The target is arsenate reductase from Bacteria candidate phyla, possibly a single domain of the protein.

Target sequence: MRAILYDKSCDCPASELARRALADARVDFESRSLEAHPVDRDGALRLARGAKRFLVKTGAGFVRRDAVEEPVSDAQALDWLLHEDGLLRVPVLVWGDLLVRGYTDELYARALAEPPAPS

Starting nanobody (VHH), numbered sequentially along the chain: QVQLVESGGGLVRPGGSLRLSCAASGSDVSSMYMGWYRQAPGKQRELVARILTDGTLYYADSVKGRFTISRDNAKNAVYLQMNSLKPEDTAVYYCNAIELHGRLRLYWGQGTQVTVSS

The predicted pose of the binder on its target:
Amino acid sequence: MRAILYDKSCDCPASELARRALADARVDFESRSLEAHPVDRDGALRLARGAKRFLVKTGAGFVRRDAVEEPVSDAQALDWLLHEDGLLRVPVLVWGDLLVRGYTDELYARALAEPPAPS
Amino acid sequence: QVQLVESGGGLVRPGGSLRLSCAASGSDVSSMYMGWYRQAPGKQRELVARILTDGTLYYADSVKGRFTISRDNAKNAVYLQMNSLKPEDTAVYYCNAIELHGRLRLYWGQGTQVTVSS
């Protein structure tokens, strides 16, 4: 399954770090820049509804959610994924049934330790 | 600087067994997320087995019950015991380490070939 990284092409250190981590891990991914392809509220909800596992940055840490055990409501998804300007917070990694929002070293270490099964 | 060296690959008949070893230097295997990946020709590299720092184990569905990952901290090594081998297990097997010391770093070995053929 090819991963999609929603990111910014410049002036976004978190996007740059996410790209580097994926490349170092030999993950086959496509960058989809928010500048060229903005993702709005409906787009963010579609991404959330396609995921079964979530890893979401919270300050310096992160939360892990198994959406099969504890479903993610639309309200929770928007709180996690949507910026105040109505666009997707970046970076967002969509990788099979895994969605990762934000970047910290610990967050990406956990995502990379157990990647989704190939489809 | 972490270095990973795989060994134990080779040619084996279907139903046979092999034990892969991954010797690590530069950091303790107990402090890293250690794993085995494989890559068959024309396919993407895929996770086979993972052992986390707390001992939690993960296996790909295709190898569950046949493969066992283990860690020997005294020898600073990780192993993959492969039983009941099938032709579809033919691949280059890579040792992988994820280290989170100051910053995220990933390490790969150079790989060892496993061929399962009649």
């Amino acid at each position: 399954m090819r991963a999609i990284l929603y990111d910014k092409s410049c002036d976004c250190p978190a996007s740059e770090l996410a790209r580097r981590a994926l490349a170092d891990a030999r993950v086959d991914f496509e960058s989809r820049s928010l500048e060229a392809h903005p993702v709005d509220r409906d787009g963010a909800l579609r991404l959330a509804r396609g995921a079964k596992r979530f890893l979401v940055k919270t300050g310096a840490g992160f939360v892990r959610r198994d959406a099969v055990e504890e479903p993610v409501s639309d309200a929770q998804a928007l709180d996690w994924l949507l910026h105040e300007d109505g666009l997707l917070r970046v970076p967002v990694l969509v990788w099979g049934d895994l969605l990762v929002r934000g970047y910290t070293d610990e967050l990406y270490a956990r995502a990379l330790a157990e990647p989704p099964a190939p489809s | 600087q972490v270095q990973l060296v795989e060994s134990g690959g080779g040619l084996v008949r279907p139903g046979g067994s092999l034990r892969l070893s991954c010797a690590a230097s530069g950091s303790d295997v107990s402090s890293m997320y250690m794993g085995w990946y494989r890559q068959a020709p024309g396919k993407q590299r895929e996770l086979v087995a993972r052992i986390l720092t707390d001992g939690t184990l993960y296996y790909a569905d295709s190898v569950k019950g046949r493969f066992t990952i283990s860690r020997d901290n005294a020898k600073n090594a990780v192993y993959l015991q492969m039983n009941s081998l099938k032709p579809e297990d033919t691949a280059v097997y890579y040792c992988n380490a994820i280290e989170l010391h100051g910053r995220l770093r990933l390490y790969w070995g150079q790989g060892t070939q496993v061929t399962v053929s009649s």

All structures and all gains or losses in binding described here came from computation, and none was checked by experiment.

## Mutant 1: position 98

The swap I98->V in CDR3 was predicted to weaken binding greatly. In the starting design, which served as the reference, I98 lay against a nonpolar patch of target helix formed by A109, L112 and A113. The mutant could not be placed reliably on the target, so its contacts were unknown. Valine is one carbon smaller than isoleucine and may have left the patch underfilled.

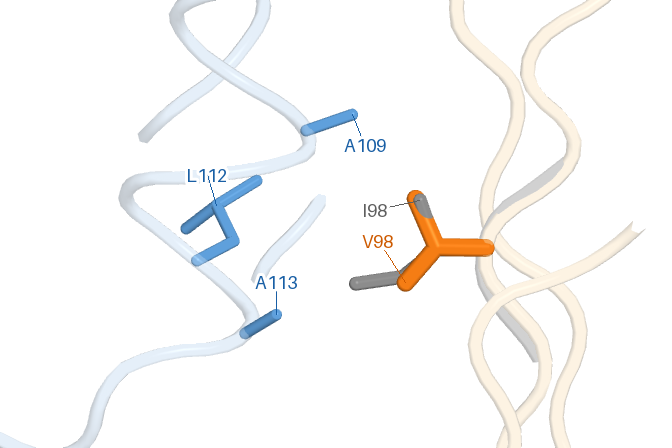
I98->V beside target A109, L112 and A113, with the old side chain gray, the new one orange and the target's residues blue. Throughout, dashed lines are the polar contacts of just the one model drawn; the discussion ignores those that don't recur across predictions.

## Mutant 2: positions 98, 100 and 104

With I98->F, L100->H and L104->R together in CDR3, computed binding went down sharply. In the reference all three positions met target A109, with L100 also covering D105 and E106, and L104 covering D105. The swaps put bulky or polar groups around that small alanine. Histidine and arginine might seem suited to the nearby acids, but no trustworthy complex emerged, and the loss could not be assigned to any one swap.

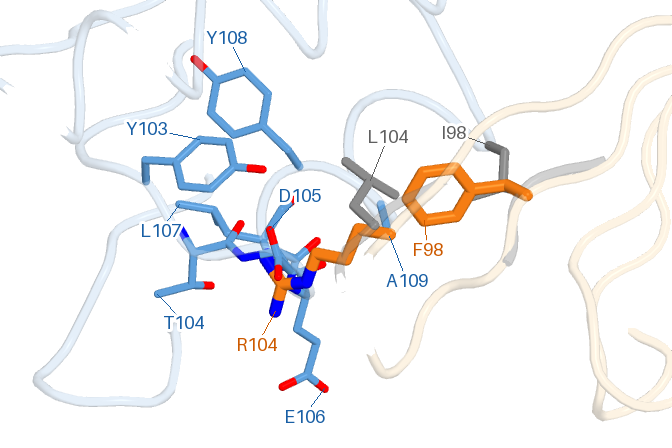
L104->R and I98->F laid onto the earlier design's pose, with target residues Y103 through A109.

## Mutant 3: position 52

L52->F in CDR2 was computed to be strongly unfavorable. The leucine had only grazed target A113, and the mutant's binding geometry was too uncertain to read. A light contact need not mean spare room, and the larger, rigid ring may have been hard to accommodate beside the helix.

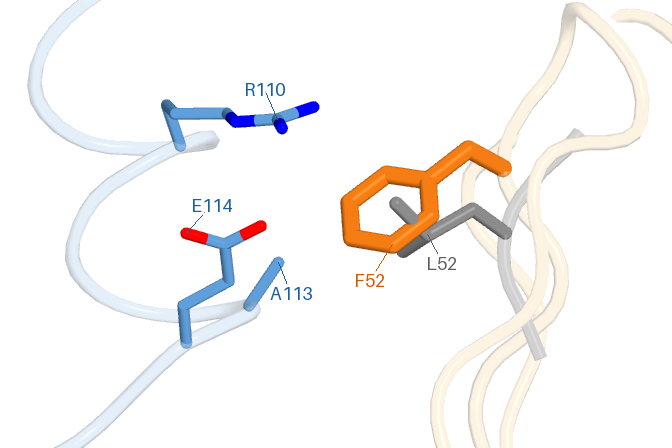
L52->F near target R110, A113 and E114.

## Mutant 4: positions 58, 100 and 106

The modelled interaction got much weaker when Y58->D in CDR2 was combined with L100->F and L106->E in CDR3. Binder Y58 had rested against target E114, L100 against D105, E106 and A109, and L106 against D24, A25 and L112. Two swaps thus put negative charges where the binder had touched acidic residues. Repulsion was a plausible cause, but there was no dependable model of the complex, and the ring at 100 could also have contributed.

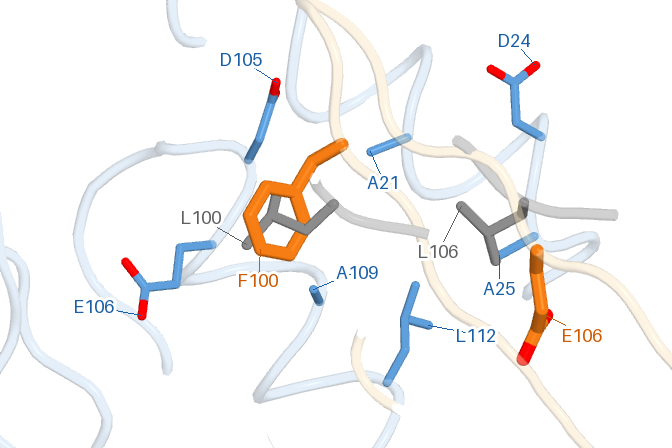
L100->F and L106->E with target A21, D24, A25, D105, E106, A109 and L112.

## Mutant 5: positions 52, 58 and 106

Together, L52->I, Y58->H and L106->F were predicted to weaken binding. Binder H58 still met target E114, and F106 kept the leucine's partners, D24, A25 and L112. The faint contact at position 52 moved from target A113 to R110. Elsewhere, binder R50 lost its hydrogen bond to the backbone of target L112. That loss may have mattered, though which swap caused it was unclear.

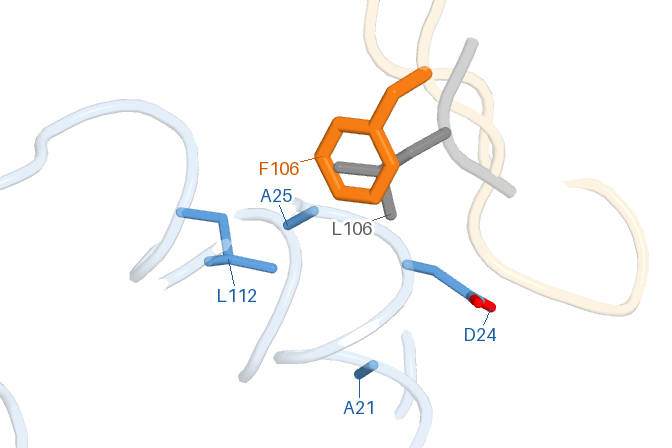
L106->F with target A21, D24, A25 and L112.

## Mutant 6: position 106

L106->M alone sent computed binding steeply down. The binder's leucine had bridged two helical stretches of the target, touching D24 and A25 on one and L112 on the other. Methionine is similarly hydrophobic, yet the mutant had no well-defined placement. Leucine's compact, branched shape may have fitted this junction better than a flexible chain.

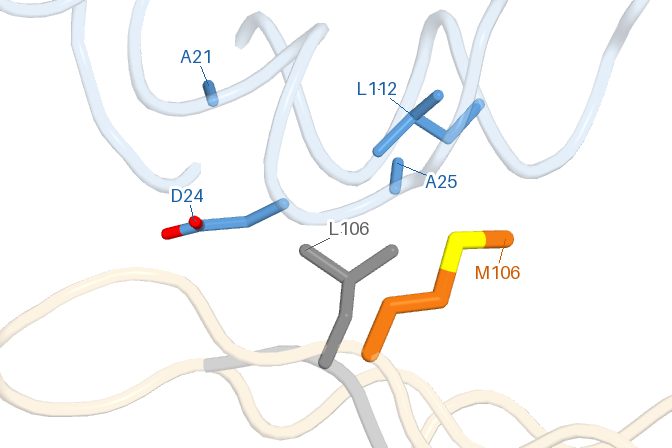
L106->M with target A21, D24, A25 and L112.

## Mutant 7: position 100

L100->E left predicted binding about the same. Where leucine had covered target D105, E106 and A109, the glutamate only brushed E106 and A109, as might be expected of an acid among acids. Meanwhile binder Y33 picked up target R110, and binder L104 picked up A21. These gains may have offset the lost packing. The swap was not kept.

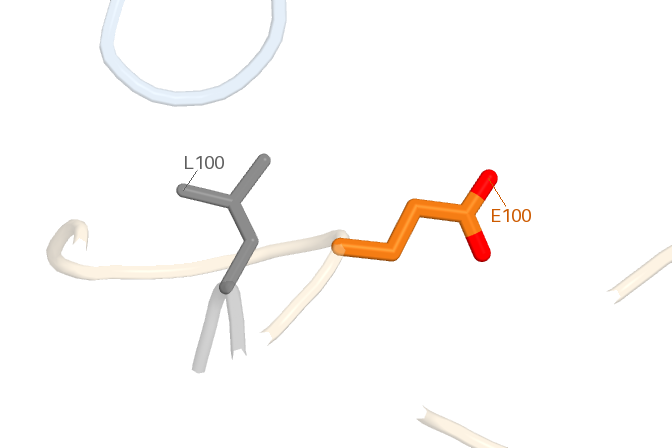
L100->E, with the old binder laid onto the new pose and no target residue close enough to be drawn.

## Mutant 8: position 52

For L52->R, the prediction was a large loss of binding. Leucine's slight touch on target A113 could not be compared with any new contacts, because the complex was poorly determined. Arginine would have brought a positive charge near target R110. Since neutral phenylalanine had also fared badly, size was a possible common cause.

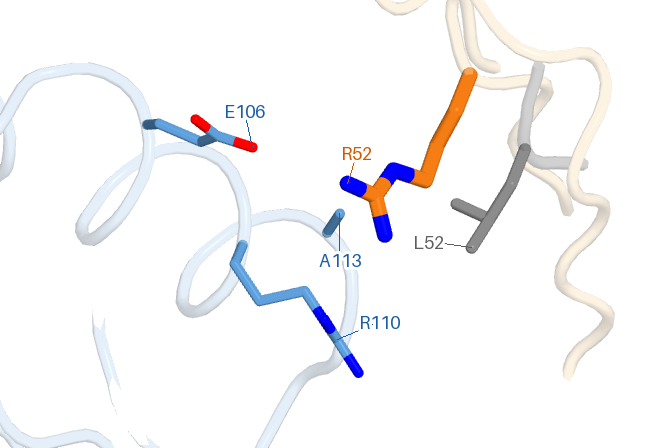
L52->R near target E106, R110 and A113.

## Mutant 9: position 98

I98->P was computed to be highly unfavorable. No credible bound arrangement was found to show what became of the isoleucine's contacts with target A109, L112 and A113. Proline reaches less far, restricts the backbone and lacks an amide hydrogen, so it may have both uncovered the patch and distorted the base of CDR3.

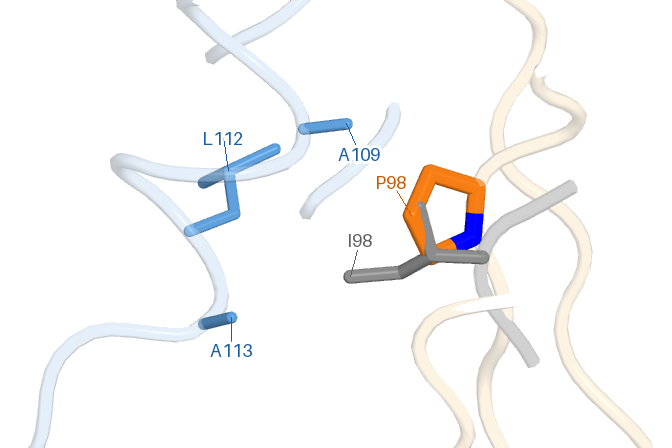
I98->P with target A109, L112 and A113.

## Mutant 10: position 100

The modelled interaction became far weaker with L100->R. The arginine formed a salt bridge with target E106, and binder Y58 gained a hydrogen bond to E114, but the leucine's packing against D105, E106 and A109 was gone. An exposed salt bridge may have been poor compensation. However, glutamate had given up much of that packing at no apparent cost, so the contacts did not fully explain the drop.

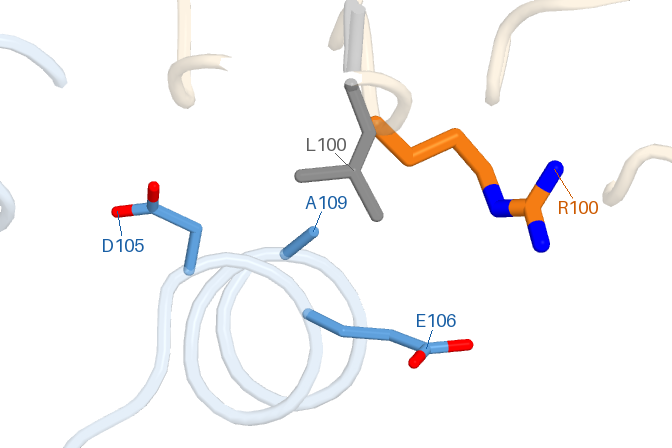
L100->R with target D105, E106 and A109.

## Mutant 11: position 102

Computed binding hardly moved with G102->N in CDR3. Glycine and asparagine both made only glancing contact with target D105, so the added amide found no clear role. The starting design remained the reference.

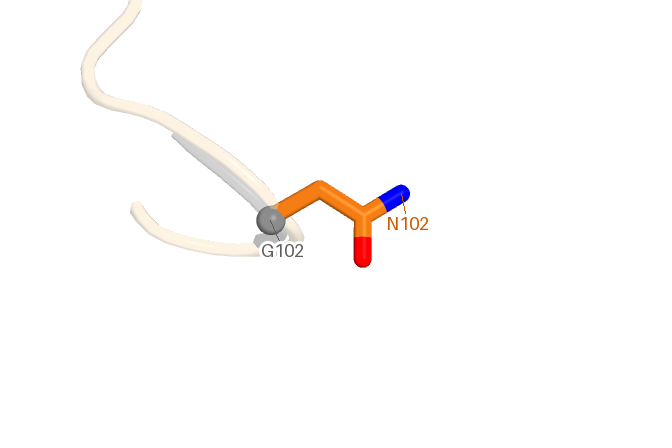
G102->N, with no target residue close enough to be drawn.

## Mutant 12: positions 28, 33 and 53

The binder swaps D28->L and Y33->F in CDR1, with T53->D in CDR2, were predicted to strengthen binding. Positions 28 and 53 had no persistent contact with the target before or after. F33 kept the tyrosine's contacts with target A109 and A113 and added R110. Dropping the hydroxyl may have suited this alanine-rich surface, but no swap was tested alone, and indirect effects from the other two remained possible. All three were carried forward in the new reference.

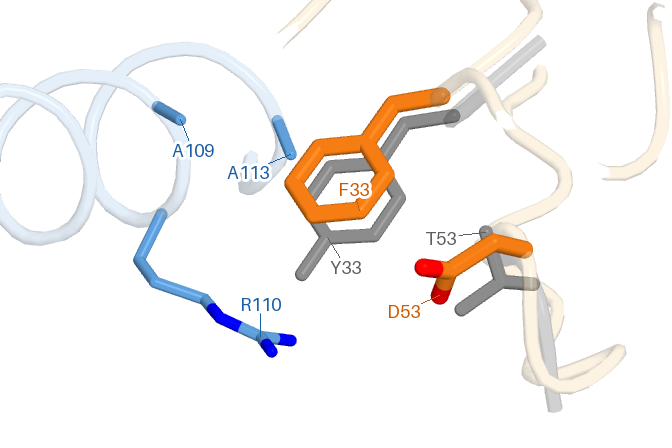
Y33->F and T53->D with target A109, R110 and A113.

## Mutant 13: position 103

R103->G in CDR3 was computed to be roughly neutral. The binder's arginine had sat close to target R20, a potentially repulsive pairing, whereas glycine just skimmed D105. Either that repulsion was minor or its relief was offset, perhaps by a more flexible loop. R103 stayed in the reference.

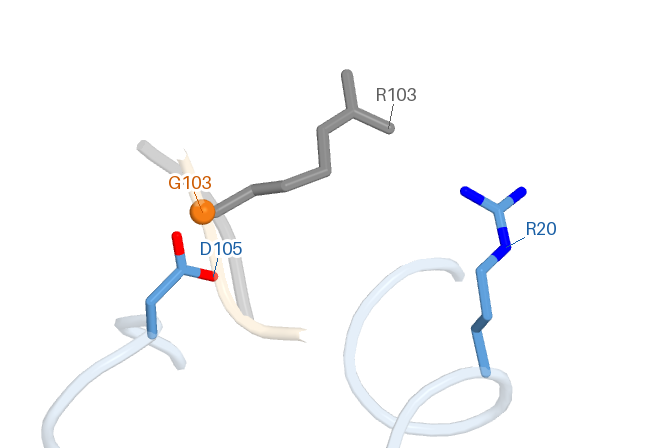
R103->G with target R20 and D105.

## Mutant 14: position 52

Tried again on the updated reference, L52->F lowered computed binding. The ring pressed against target R110 and A113, which leucine had only skirted. Binder D54 gained a salt bridge with R110, L104 reached target L112, and R45 moved away from the like charge of target R26. However, binder F33 lost target A113, and framework Q44 lost target D28. The ring seemed to win its contacts by shifting the binder at the expense of existing ones, and it was not kept.

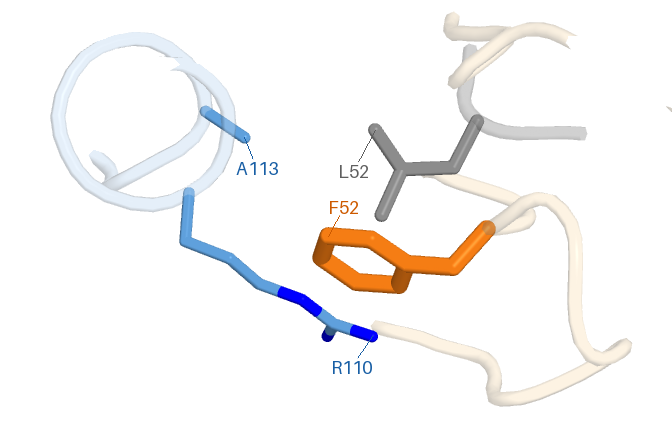
L52->F with target R110 and A113.

## Mutant 15: position 57

With L57->I in CDR2, the modelled interaction got stronger. Neither side chain made lasting contact with the target, but the binder's framework residue L47 gained contact with target E114. The beta-branched isoleucine may have steadied its strand and adjusted nearby packing, although the contacts offered no direct explanation. This mutant became the reference.

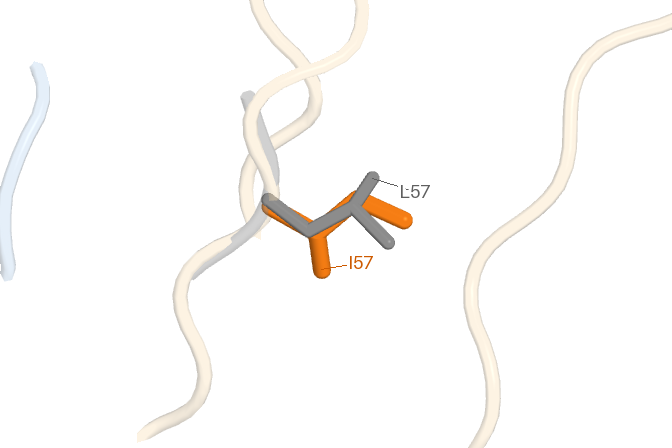
L57->I, with no target residue close enough to be drawn.

## Mutant 16: position 98

I98->M was predicted to strengthen binding. In the current reference, isoleucine contacted target A109 and L112 but no longer A113, and methionine covered the whole patch again. Binder A60 also reached target P115, while binder R103 left target R20 to lie against D105 and form a salt bridge with it. A long, flexible nonpolar chain plausibly offered reach that valine and proline lacked. The swap was kept.

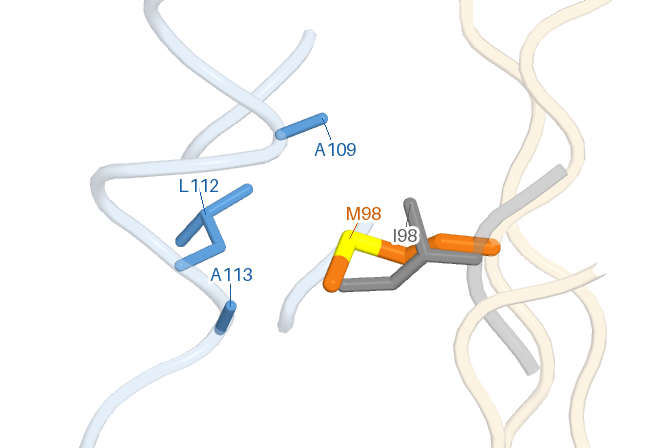
I98->M with target A109, L112 and A113.

## The resulting design

The best design was mutant 16, carrying D28->L, Y33->F, T53->D, L57->I and I98->M. Its predicted binding was far stronger than that of the starting nanobody, and its interface was modelled with confidence.

Final sequence: QVQLVESGGGLVRPGGSLRLSCAASGSLVSSMFMGWYRQAPGKQRELVARILDDGTIYYADSVKGRFTISRDNAKNAVYLQMNSLKPEDTAVYYCNAMELHGRLRLYWGQGTQVTVSS

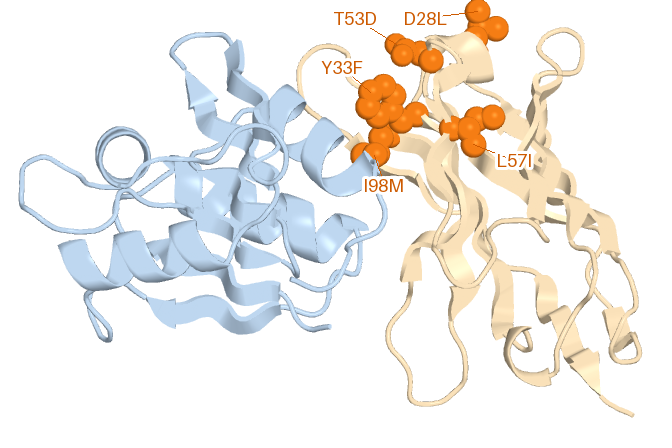
The whole final complex, with the target pale blue, the binder pale orange and the side chains that differ from the start as orange spheres.

## What the predictions favored

The predictions favored nonpolar cover over target A109, L112 and A113. Methionine did best at binder position 98, alongside F33, whose own contribution was not isolated. Leucines at 100 and 104 covered target D105 and A109, with L104 also touching Y108 and hydrogen bonding to D105 through its backbone. Binder L106 and W108 lay over the target's D24 to R26 stretch, while L47, Y58 and A60 met the E114 and P115 loop. Isoleucine was preferred to leucine at 57, apparently indirectly.

Polar contacts surrounded this core. Binder R50 hydrogen bonded to the backbone of target L112 and A113, W108 to the backbone of D24, and Q44 to target D28, while R103 paired with D105. Binder R45 remained near target R26, a like-charge pairing that no swap at 45 tested.

The predictions argued against valine or proline at binder position 98, phenylalanine or arginine at 52, methionine at 106 and arginine at 100. They tolerated glutamate at 100, asparagine at 102 and glycine at 103, without gain. Acids at 58 and 106 were suspect, though tried only in combination. Overall, the predictions favored close nonpolar fit along the target helix, and new salt bridges did not rescue mutants that lost existing packing.